# Shaping an antibody against a Tetrahymena glutathione transferase

The target is a glutathione transferase from Tetrahymena thermophila.

Target sequence: MDSSNTTNQIGKKQTQESKELIIGYLENASRGQTVRYILDLVGFPYTEHKYTSTSTEWEKKKFELGLDFPNLPYLIYGDFSISESQNIVNYLIELTNQQYLYGEGKEKYRVDNIRFVCDDLFSQVYQASKQTEEGNNMLNSQVIPKIQQLQKALGNKPQFFEKLTIADIYAYAALKNFRIGCSKAYTEFASTFDPFLKRLEEILSKKNQFKNK

Its site combines loops, helices and a strand, with both hydrophobic and charged side chains. The binder is an antibody Fv, numbered sequentially along each chain.

Starting design: VH: DVQLQESGPSLVKPSQTLSLTCSVTGDSSYLPGWSWIRKFPGNRLEYMGYVRYSGSAKYNPSLKSRISITRDTSKNQYYLDLNSVTTEDTATYYCANQLLDYWGQGTLVTVSA VL: DIVLTQSPATLSVTPGNSVSLSCRASQSINLHLHWYQQKSHESPRLLIKYALARLSGIPSRFRGRGRGTRFRLSINSVETEDFGMYFCQQSQEEIFTFGGGTKLEIK

Folding the sequences together gives this model.
Amino acid sequence: MDSSNTTNQIGKKQTQESKELIIGYLENASRGQTVRYILDLVGFPYTEHKYTSTSTEWEKKKFELGLDFPNLPYLIYGDFSISESQNIVNYLIELTNQQYLYGEGKEKYRVDNIRFVCDDLFSQVYQASKQTEEGNNMLNSQVIPKIQQLQKALGNKPQFFEKLTIADIYAYAALKNFRIGCSKAYTEFASTFDPFLKRLEEILSKKNQFKNK
Amino acid sequence: DVQLQESGPSLVKPSQTLSLTCSVTGDSSYLPGWSWIRKFPGNRLEYMGYVRYSGSAKYNPSLKSRISITRDTSKNQYYLDLNSVTTEDTATYYCANQLLDYWGQGTLVTVSA
Amino acid sequence: DIVLTQSPATLSVTPGNSVSLSCRASQSINLHLHWYQQKSHESPRLLIKYALARLSGIPSRFRGRGRGTRFRLSINSVETEDFGMYFCQQSQEEIFTFGGGTKLEIK
């Protein structure tokens, strides 16, 4: 690793490919992945700063990035910086003029209902994935009932509402984590959610050319 | 995947209304809206406007009140009406999704007496 | 109105050589600039979104760059399939505008 350019200053000289949007996130964390899925959907160019739970890199950089509220995920765009995944998602939608993703009229509140349920599921699925008595209780008392409610809301539709919304992106992230972390429980829902997940994956892959950097 | 096809007359007389249809096939339910664009002789492109699935539309001010873009969601069809045409409206007309990722083949419309 | 000025109007090149096409905006549009290719008797094809982001399936010899008012599309080692018209388009406003185009032709 070349240490000759070790300054902490994130400026145009430090940005390697003239890209000015930087997303920092914890690898495999649901909220960081949700931000990435929005970026893939809208097609805006970005550079990734991945952090792992086994590295001290985040703790070393946390207070050096100019964030008012340091946390993962974060967004840096020129001299503008923010954290909190839902805040970042809203900014990206506004930046790219894709406000239709919120839903229209009263449907916006139904979209947000799913968005917030799925955001809660991010941590609940993680806890339920642990092989402990507490994890099993979380799975049965909180996770499964919410997954059943999502199953009913989706039905046999390709997406939750007439057009694609952020509810679909949040559900995509939550359900992928449920499939991985609670794979046995997921099998009871696979006929409903496998087509949904596959379709979203195809949509997202069509839009992202700056992926995986 | 998503396919778009323009249809309508290839010849329209001055002062008449030019009416075109965009038929969309494939899975288009993740796309928020649909646009019309035209290409004049000499390769100049003009964005005409869009309609969203909700029926909300917005138009290029250069077309003033001559333009209407509408939809029929049950047929997955999107319509362009351009009133009071002149020979200056001779162009190849394209439909596309609102963000211009997917385009139809285009249809040449000649406005001539 | 945001006016996009493309230059040159025509660019003649021998296959294998590299070229750069320019698009200039009358006011800052940040990164809200997109590039299209249109070959004879075909519809426009989106190559680059937001000045920099190459779409899936577009060859890596196409590269976009720029921000604000000055944008470029580079084609390294032009191939015979690349000849045709190239347009830039802005999305800073909901009613898009296009540049006048650059014709890339064989020398």

All structures and changes in binding here come from computation, not measurement. Each step modifies the template, the best design so far. Substituted residues are the antibody's, and the partners they touch are the target's.

## Step 1: light-chain L31H

L31, in CDR-L1, packs against F44. How does histidine rate here?

Prediction: Neutral, most likely, so the template stays. H31 keeps F44 and adds packing and a hydrogen bond with Y77. Burying a more polar side chain may offset those gains.

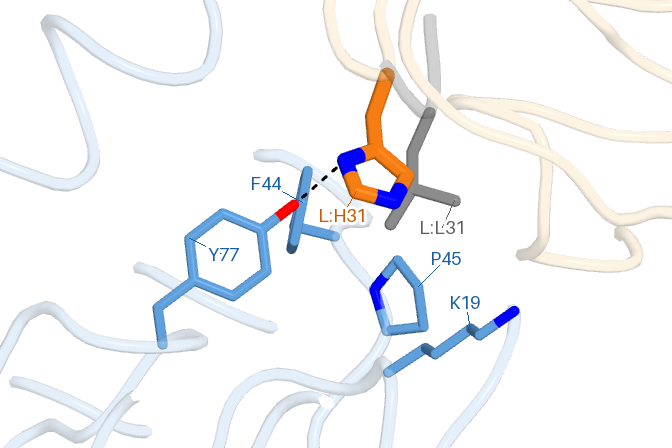
Light-chain L31H near target F44 and Y77, with the old side chain gray, the new one orange and target residues blue. Each close-up shows one of several predicted models, with close polar atoms joined by dashes; only those that persist from model to model count as bonds in the text.

## Step 2: heavy-chain S29T + Y53F, light-chain Y50H + L55N

Heavy-chain S29 hydrogen-bonds to Q159 and R199, and Y53 rests on E162 and K163. Light-chain Y50 covers G43, F44, P45 and T96, while L55's backbone bonds to Q209. If only improvements are worth ordering, does this qualify?

Prediction: It doesn't; binding falls sharply, and no reliable pose emerges. The smaller ring at 50 may matter, but no substitution is isolated.

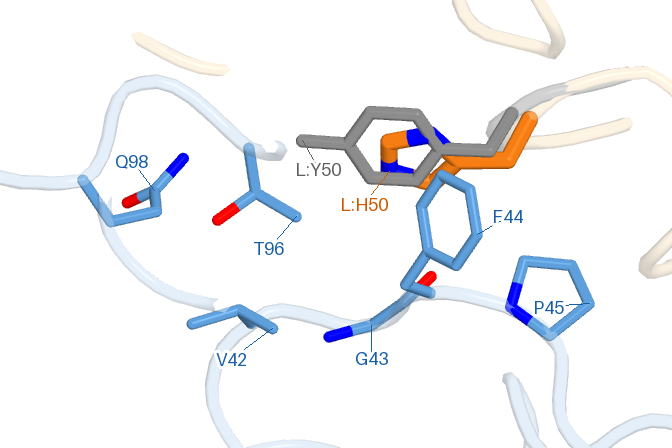
Light-chain Y50H near target F44, P45 and T96.

## Step 3: heavy-chain P32M, light-chain S56G

P32 lies against Y100, and S56's backbone bonds to Q209. Does this pair leave binding intact?

Prediction: No, it impairs binding severely, leaving the pose uncertain. Removing proline and introducing glycine could both loosen the loops.

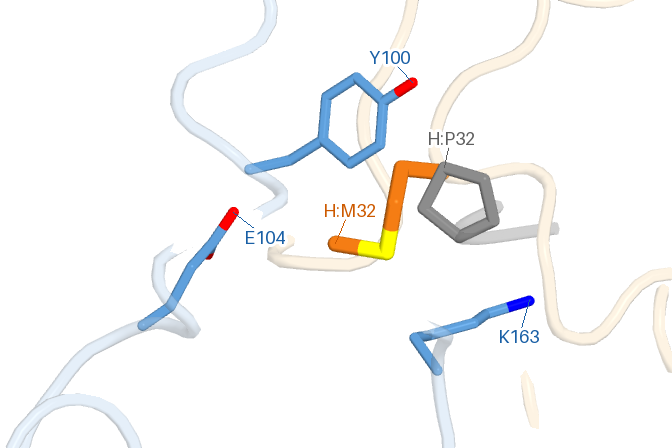
Heavy-chain P32M near target Y100.

## Step 4: light-chain L31G + Y50V + L52K + L55S

L31, Y50 and L52 together cover the patch around F44 and P45, and L55 bonds to Q209. Would I regret ordering this?

Prediction: Probably; binding gets far worse, with no dependable placement. Stripping so much hydrophobic surface is a plausible cause.

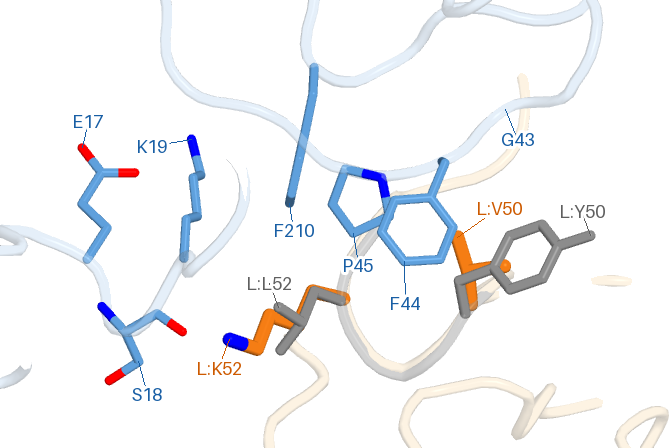
Light-chain Y50V + L52K, overlaid on the earlier design's pose, near target F44 and P45.

## Step 5: heavy-chain Q98E, light-chain R54S

Q98, in CDR-H3, has no lasting partner, and R54 grazes Q209 and F210. Does binding survive?

Prediction: Yes, essentially unchanged, and the template stays. E98 remains unengaged and S54 only brushes F210, so apparently little is at stake.

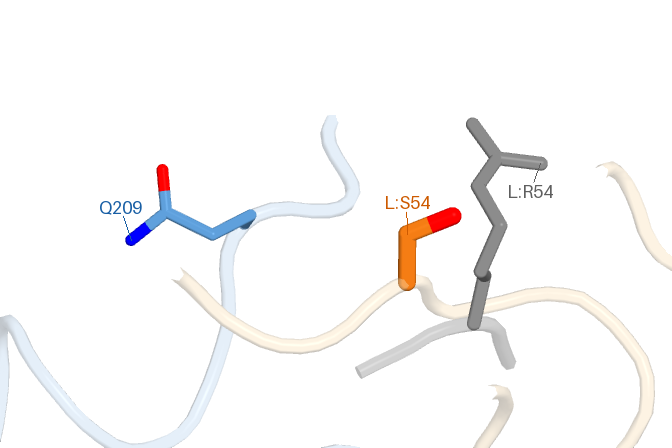
Light-chain R54S near target Q209.

## Step 6: heavy-chain D101E, light-chain Y50W

D101, in CDR-H3, forms a salt bridge with K207, and Y50, in CDR-L2, covers G43 through P45 and T96. What happens to binding?

Prediction: It becomes stronger, and this becomes the template. E101 keeps the bridge. W50 packs on F44, P45 and T96 and hydrogen-bonds to V42's backbone, although light-chain A53 slips off P45. Tryptophan's broad ring and NH donor plausibly suit this patch, but the longer acid may also contribute.

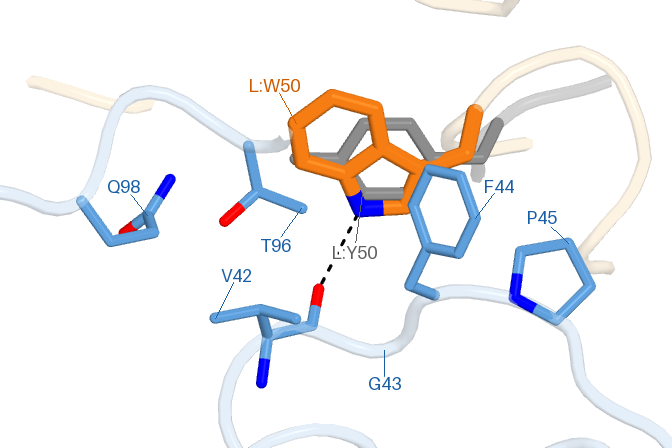
Light-chain Y50W near target V42, F44, P45 and T96.

## Step 7: heavy-chain S29L + Y30F, light-chain H32N + W50Y

Heavy-chain S29 bonds to Q159 and R199, and Y30 packs on L164 and I203. Light-chain H32 bonds to and packs on L95, while W50 bonds to V42. How does this set rate?

Prediction: Harmful, most likely. F30 adds K207 and Y50 bonds to Q98, but the R199 and V42 bonds and L95 packing disappear. Those losses may outweigh the gains.

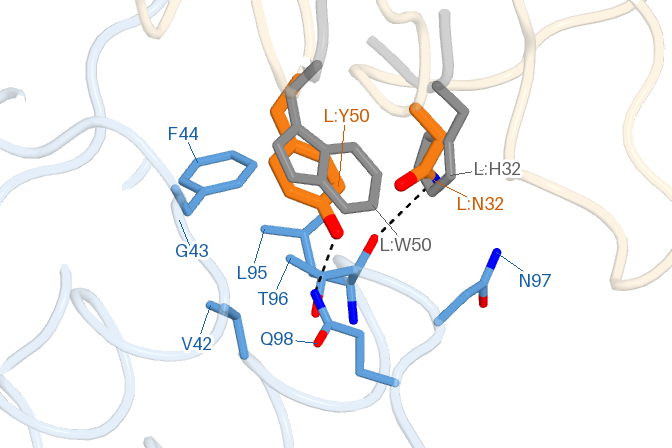
Light-chain W50Y + H32N near target V42, L95 and Q98.

## Step 8: heavy-chain P32L + Y53R, light-chain A53M + R54H

Heavy-chain P32 touches Y100, and Y53 touches E162 and K163. Light-chain A53 and R54 skim the surface around F210. Does this earn a place on a budget reserved for gains?

Prediction: It doesn't; binding drops steeply and no convincing pose forms. P32 is replaced here as in step 3, hinting that proline matters, though neither step isolates it.

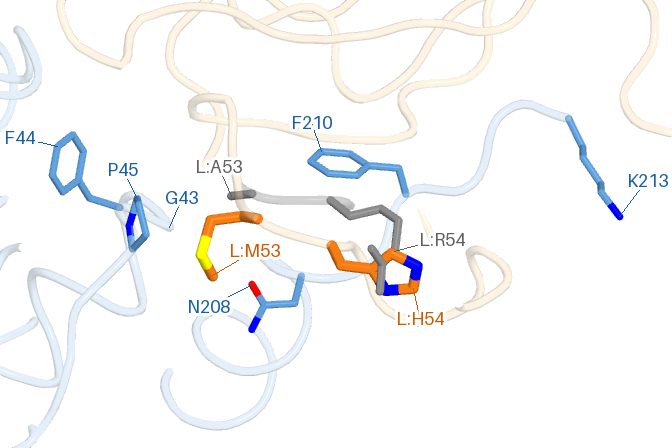
Light-chain A53M + R54H near target P45 and F210.

## Step 9: light-chain R54Y

R54 lightly touches Q209, F210 and K213. Does tyrosine leave binding intact?

Prediction: Yes, essentially untouched, so it is not adopted. Y54 also only grazes the target, which probably explains the indifference. Light-chain L55 gains packing on Q209, while K49 loses its bond to V42.

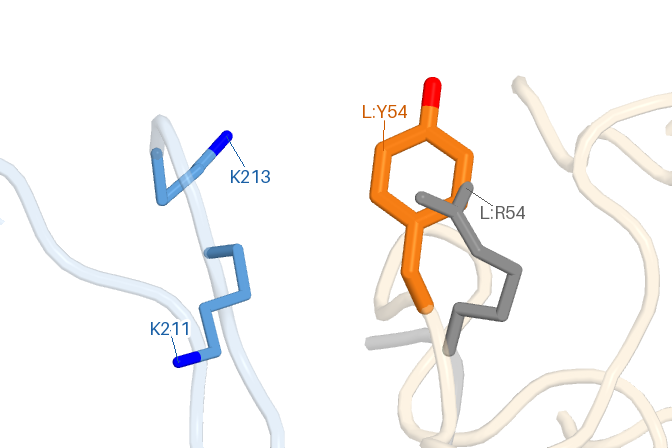
Light-chain R54Y near target K211 and K213.

## Step 10: heavy-chain D27F

D27, in CDR-H1, pairs with R199. Is phenylalanine an order I'd regret?

Prediction: Probably; binding gets worse. F27 packs on I203, but the salt bridge goes, as does heavy-chain S29's bond to R199. Hydrophobic contact seems a poor exchange for the arginine's polar partners.

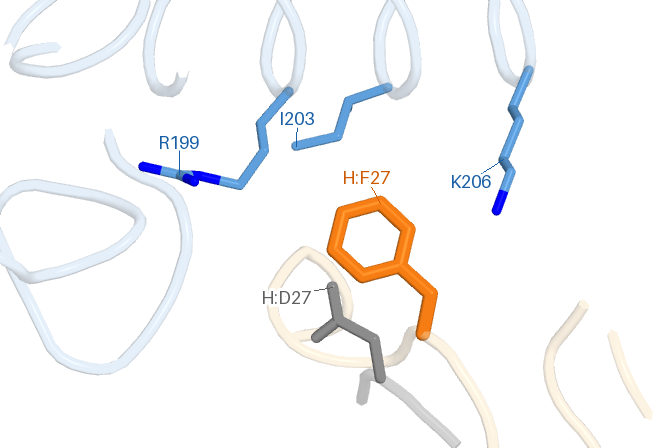
Heavy-chain D27F near target R199 and I203.

## Step 11: light-chain N30D

N30, in CDR-L1, hydrogen-bonds to Y77. Does binding survive an aspartate?

Prediction: Yes, and it improves, giving a new template. D30 retains the bond, and light-chain L31 gains P45, though K49 releases V42. A carboxylate may accept the tyrosine's hydrogen bond more strongly and suit nearby K19.

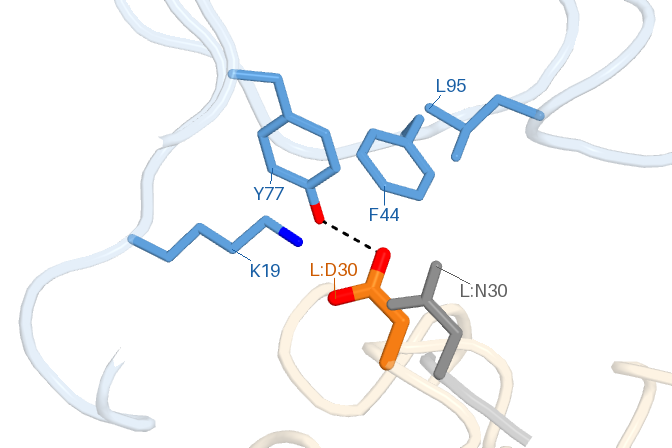
Light-chain N30D near target Y77 and K19.

## Step 12: light-chain W50Y + R54S

W50 bonds to V42 and covers G43 through P45 and T96, while R54 grazes Q209, F210 and K213. What consequence does this pair have?

Prediction: Hardly any; binding holds and the template stays. Y50 loses V42 and T96, and L31 loses P45, but S54 forms a backbone-to-backbone bond with K211. The effects may cancel, or tryptophan's advantage may be modest.

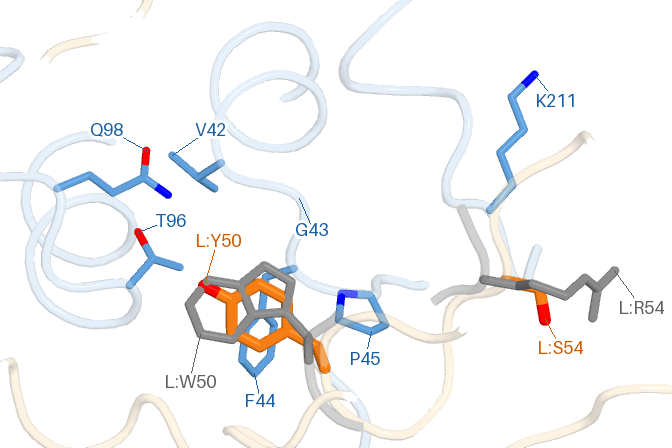
Light-chain W50Y + R54S near target V42, T96 and K211.

## Step 13: heavy-chain S29R + R52W + S54K, light-chain D30V

Heavy-chain S29 bonds to Q159, L164 and R199. In CDR-H2, R52 grazes E104 and S54 bonds to it. Light-chain D30 bonds to Y77. How does this combination rate?

Prediction: Very harmful, most likely, and the pose shifts. R29 packs on P158, W52 brushes Y100, K54 pairs with E107 and V30 packs on Y77. The hydrogen bonds to L164, R199, E104 and Y77 vanish, a likely cost.

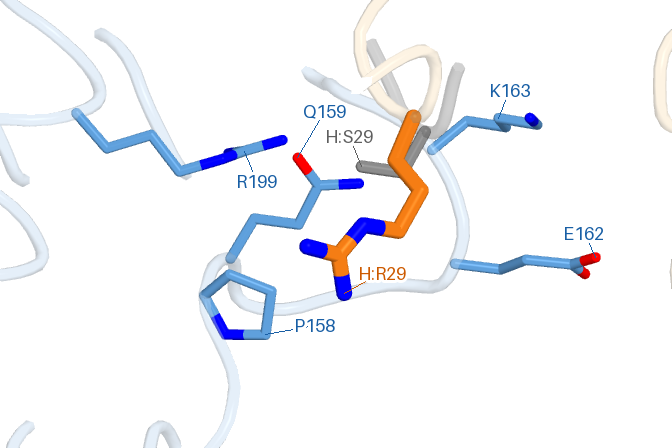
Heavy-chain S29R near target P158, Q159 and R199.

## Step 14: light-chain L33V + A53V + R54Y + L55R

L33 has no steady partner, A53 and L55 pack on F210, and R54 skims the target's C-terminal tail. If I can only afford improvements, does this qualify?

Prediction: It qualifies; binding goes up, and all four carry forward. V53 packs on P45, F210 and K211. Y54 bonds backbone-to-backbone with K211 and rests on K213. R55 keeps F210, light-chain L46 joins it, and V33 stays uninvolved. A closer fit to the tail probably outweighs the loss of heavy-chain D1's bridge to K206. R54Y alone is neutral in step 9, so its companions appear necessary.

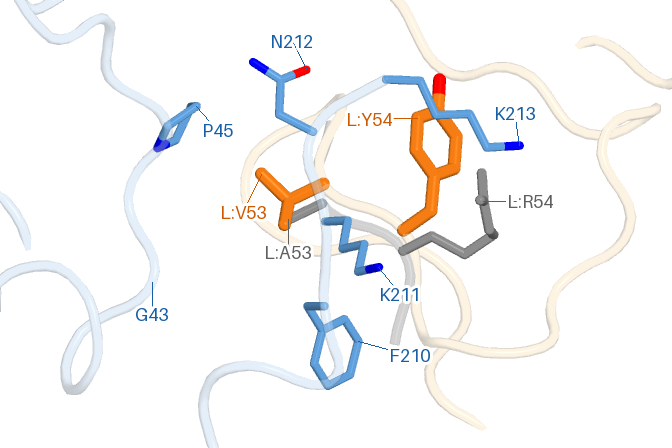
Light-chain A53V + R54Y near target P45, F210, K211 and K213.

## Step 15: heavy-chain D27W + S28D, light-chain K49L + W50T

Heavy-chain D27 pairs with R199, and S28's backbone bonds to K163. Light-chain K49 packs on F210, and W50 covers the F44 patch. Is binding left intact?

Prediction: No, it is badly impaired, with no trustworthy pose. Removing both the acid at 27 and the large ring at 50 could undermine two separate anchors.

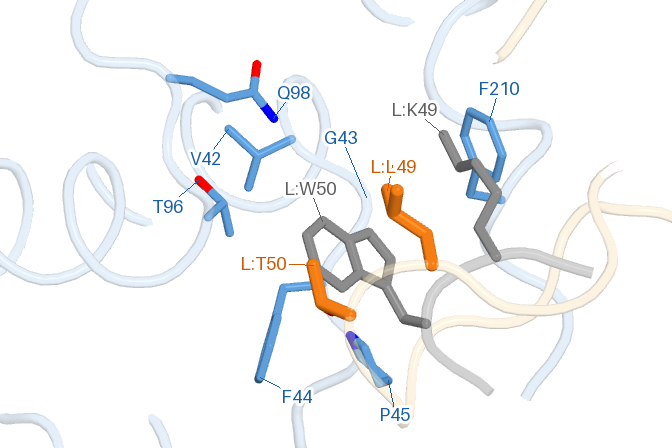
Light-chain W50T + K49L near target F44, P45 and F210.

## Step 16: heavy-chain D27E + L99F, light-chain L52F + V53P

Heavy-chain D27 pairs with R199, and L99 grazes Q98. Light-chain L52 touches P45, and V53 touches P45, F210 and K211. Would I regret this order?

Prediction: Probably; binding gets much worse. E27 keeps the bridge, F99 packs on Q98 and Y100, and F52 keeps P45. However, P53 merely brushes F210, and the light-chain backbone bonds to K211 and Q209 disappear. Proline may distort CDR-L2, though it is not tested alone.

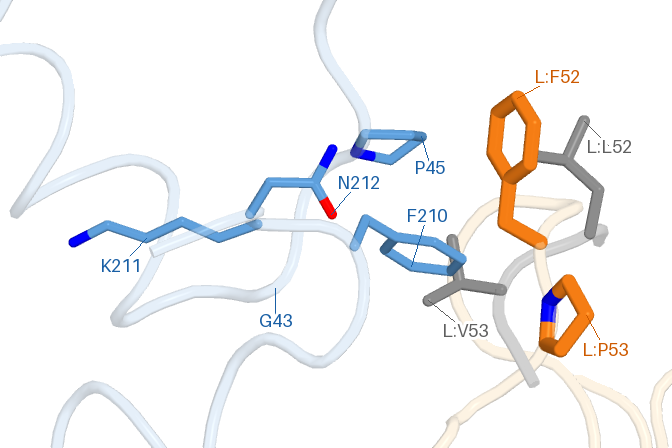
Light-chain V53P + L52F near target P45, F210 and K211.

## Step 17: light-chain L31M + Y54F

L31 packs on F44 and P45, while Y54 bonds to K211 and rests on K213. Does binding survive?

Prediction: It weakens. M31 keeps both partners, but F54 disengages and light-chain D30 loses its packing on Y77. The lost bond involves the backbone, so the missing hydroxyl does not directly explain it.

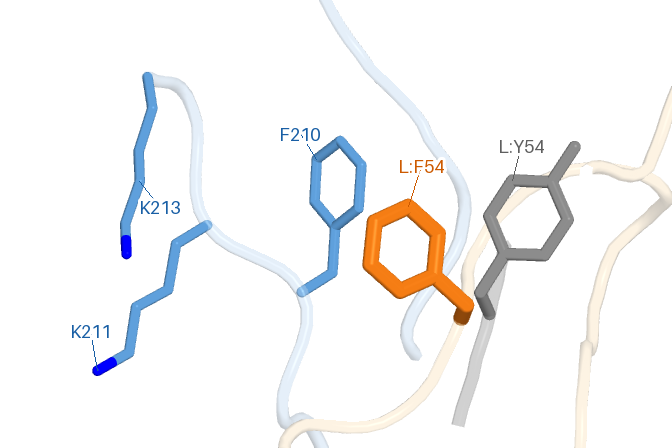
Light-chain Y54F near target F210, K211 and K213.

## What does this target want from a binder?

The best design comes from step 14 and is predicted to bind far better than the start, with a confidently modelled interface. It carries heavy-chain D101E and light-chain N30D + L33V + Y50W + A53V + R54Y + L55R.

Final design: VH: DVQLQESGPSLVKPSQTLSLTCSVTGDSSYLPGWSWIRKFPGNRLEYMGYVRYSGSAKYNPSLKSRISITRDTSKNQYYLDLNSVTTEDTATYYCANQLLEYWGQGTLVTVSA VL: DIVLTQSPATLSVTPGNSVSLSCRASQSIDLHVHWYQQKSHESPRLLIKWALVYRSGIPSRFRGRGRGTRFRLSINSVETEDFGMYFCQQSQEEIFTFGGGTKLEIK

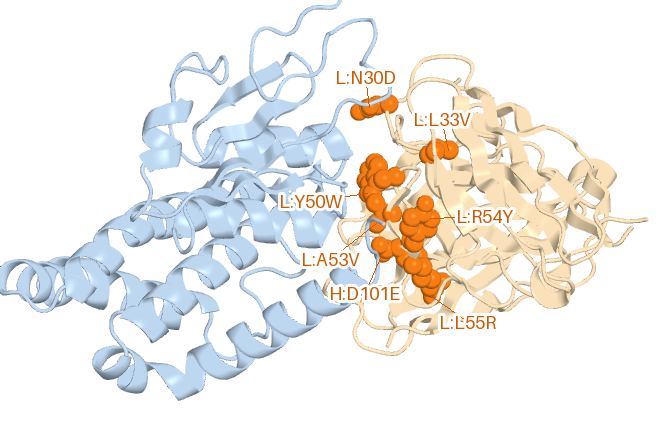
The final complex, with the target pale blue, the binder pale orange and side chains that differ from the start as orange spheres.

On the heavy chain, the predictions favor acids at 27 and 101, facing the target's R199 and K207. They favor keeping small hydrogen-bonding serines at 29 and 54, an aromatic at 30 against L164 and I203, and proline at 32 against Y100.

On the light chain, they favor aspartate at 30 for Y77, and a large aromatic at 50 with leucines at 31 and 52 over the F44 and P45 patch. Valine at 53 and tyrosine at 54 together suit the target's tail, where backbone hydrogen bonds accompany packing around F210.

They disfavor trading the acid at heavy-chain 27 for a hydrophobic ring. Less certainly, since these changes come in groups, they argue against small residues at light-chain 50, proline at light-chain 53, and replacing heavy-chain S29 or P32.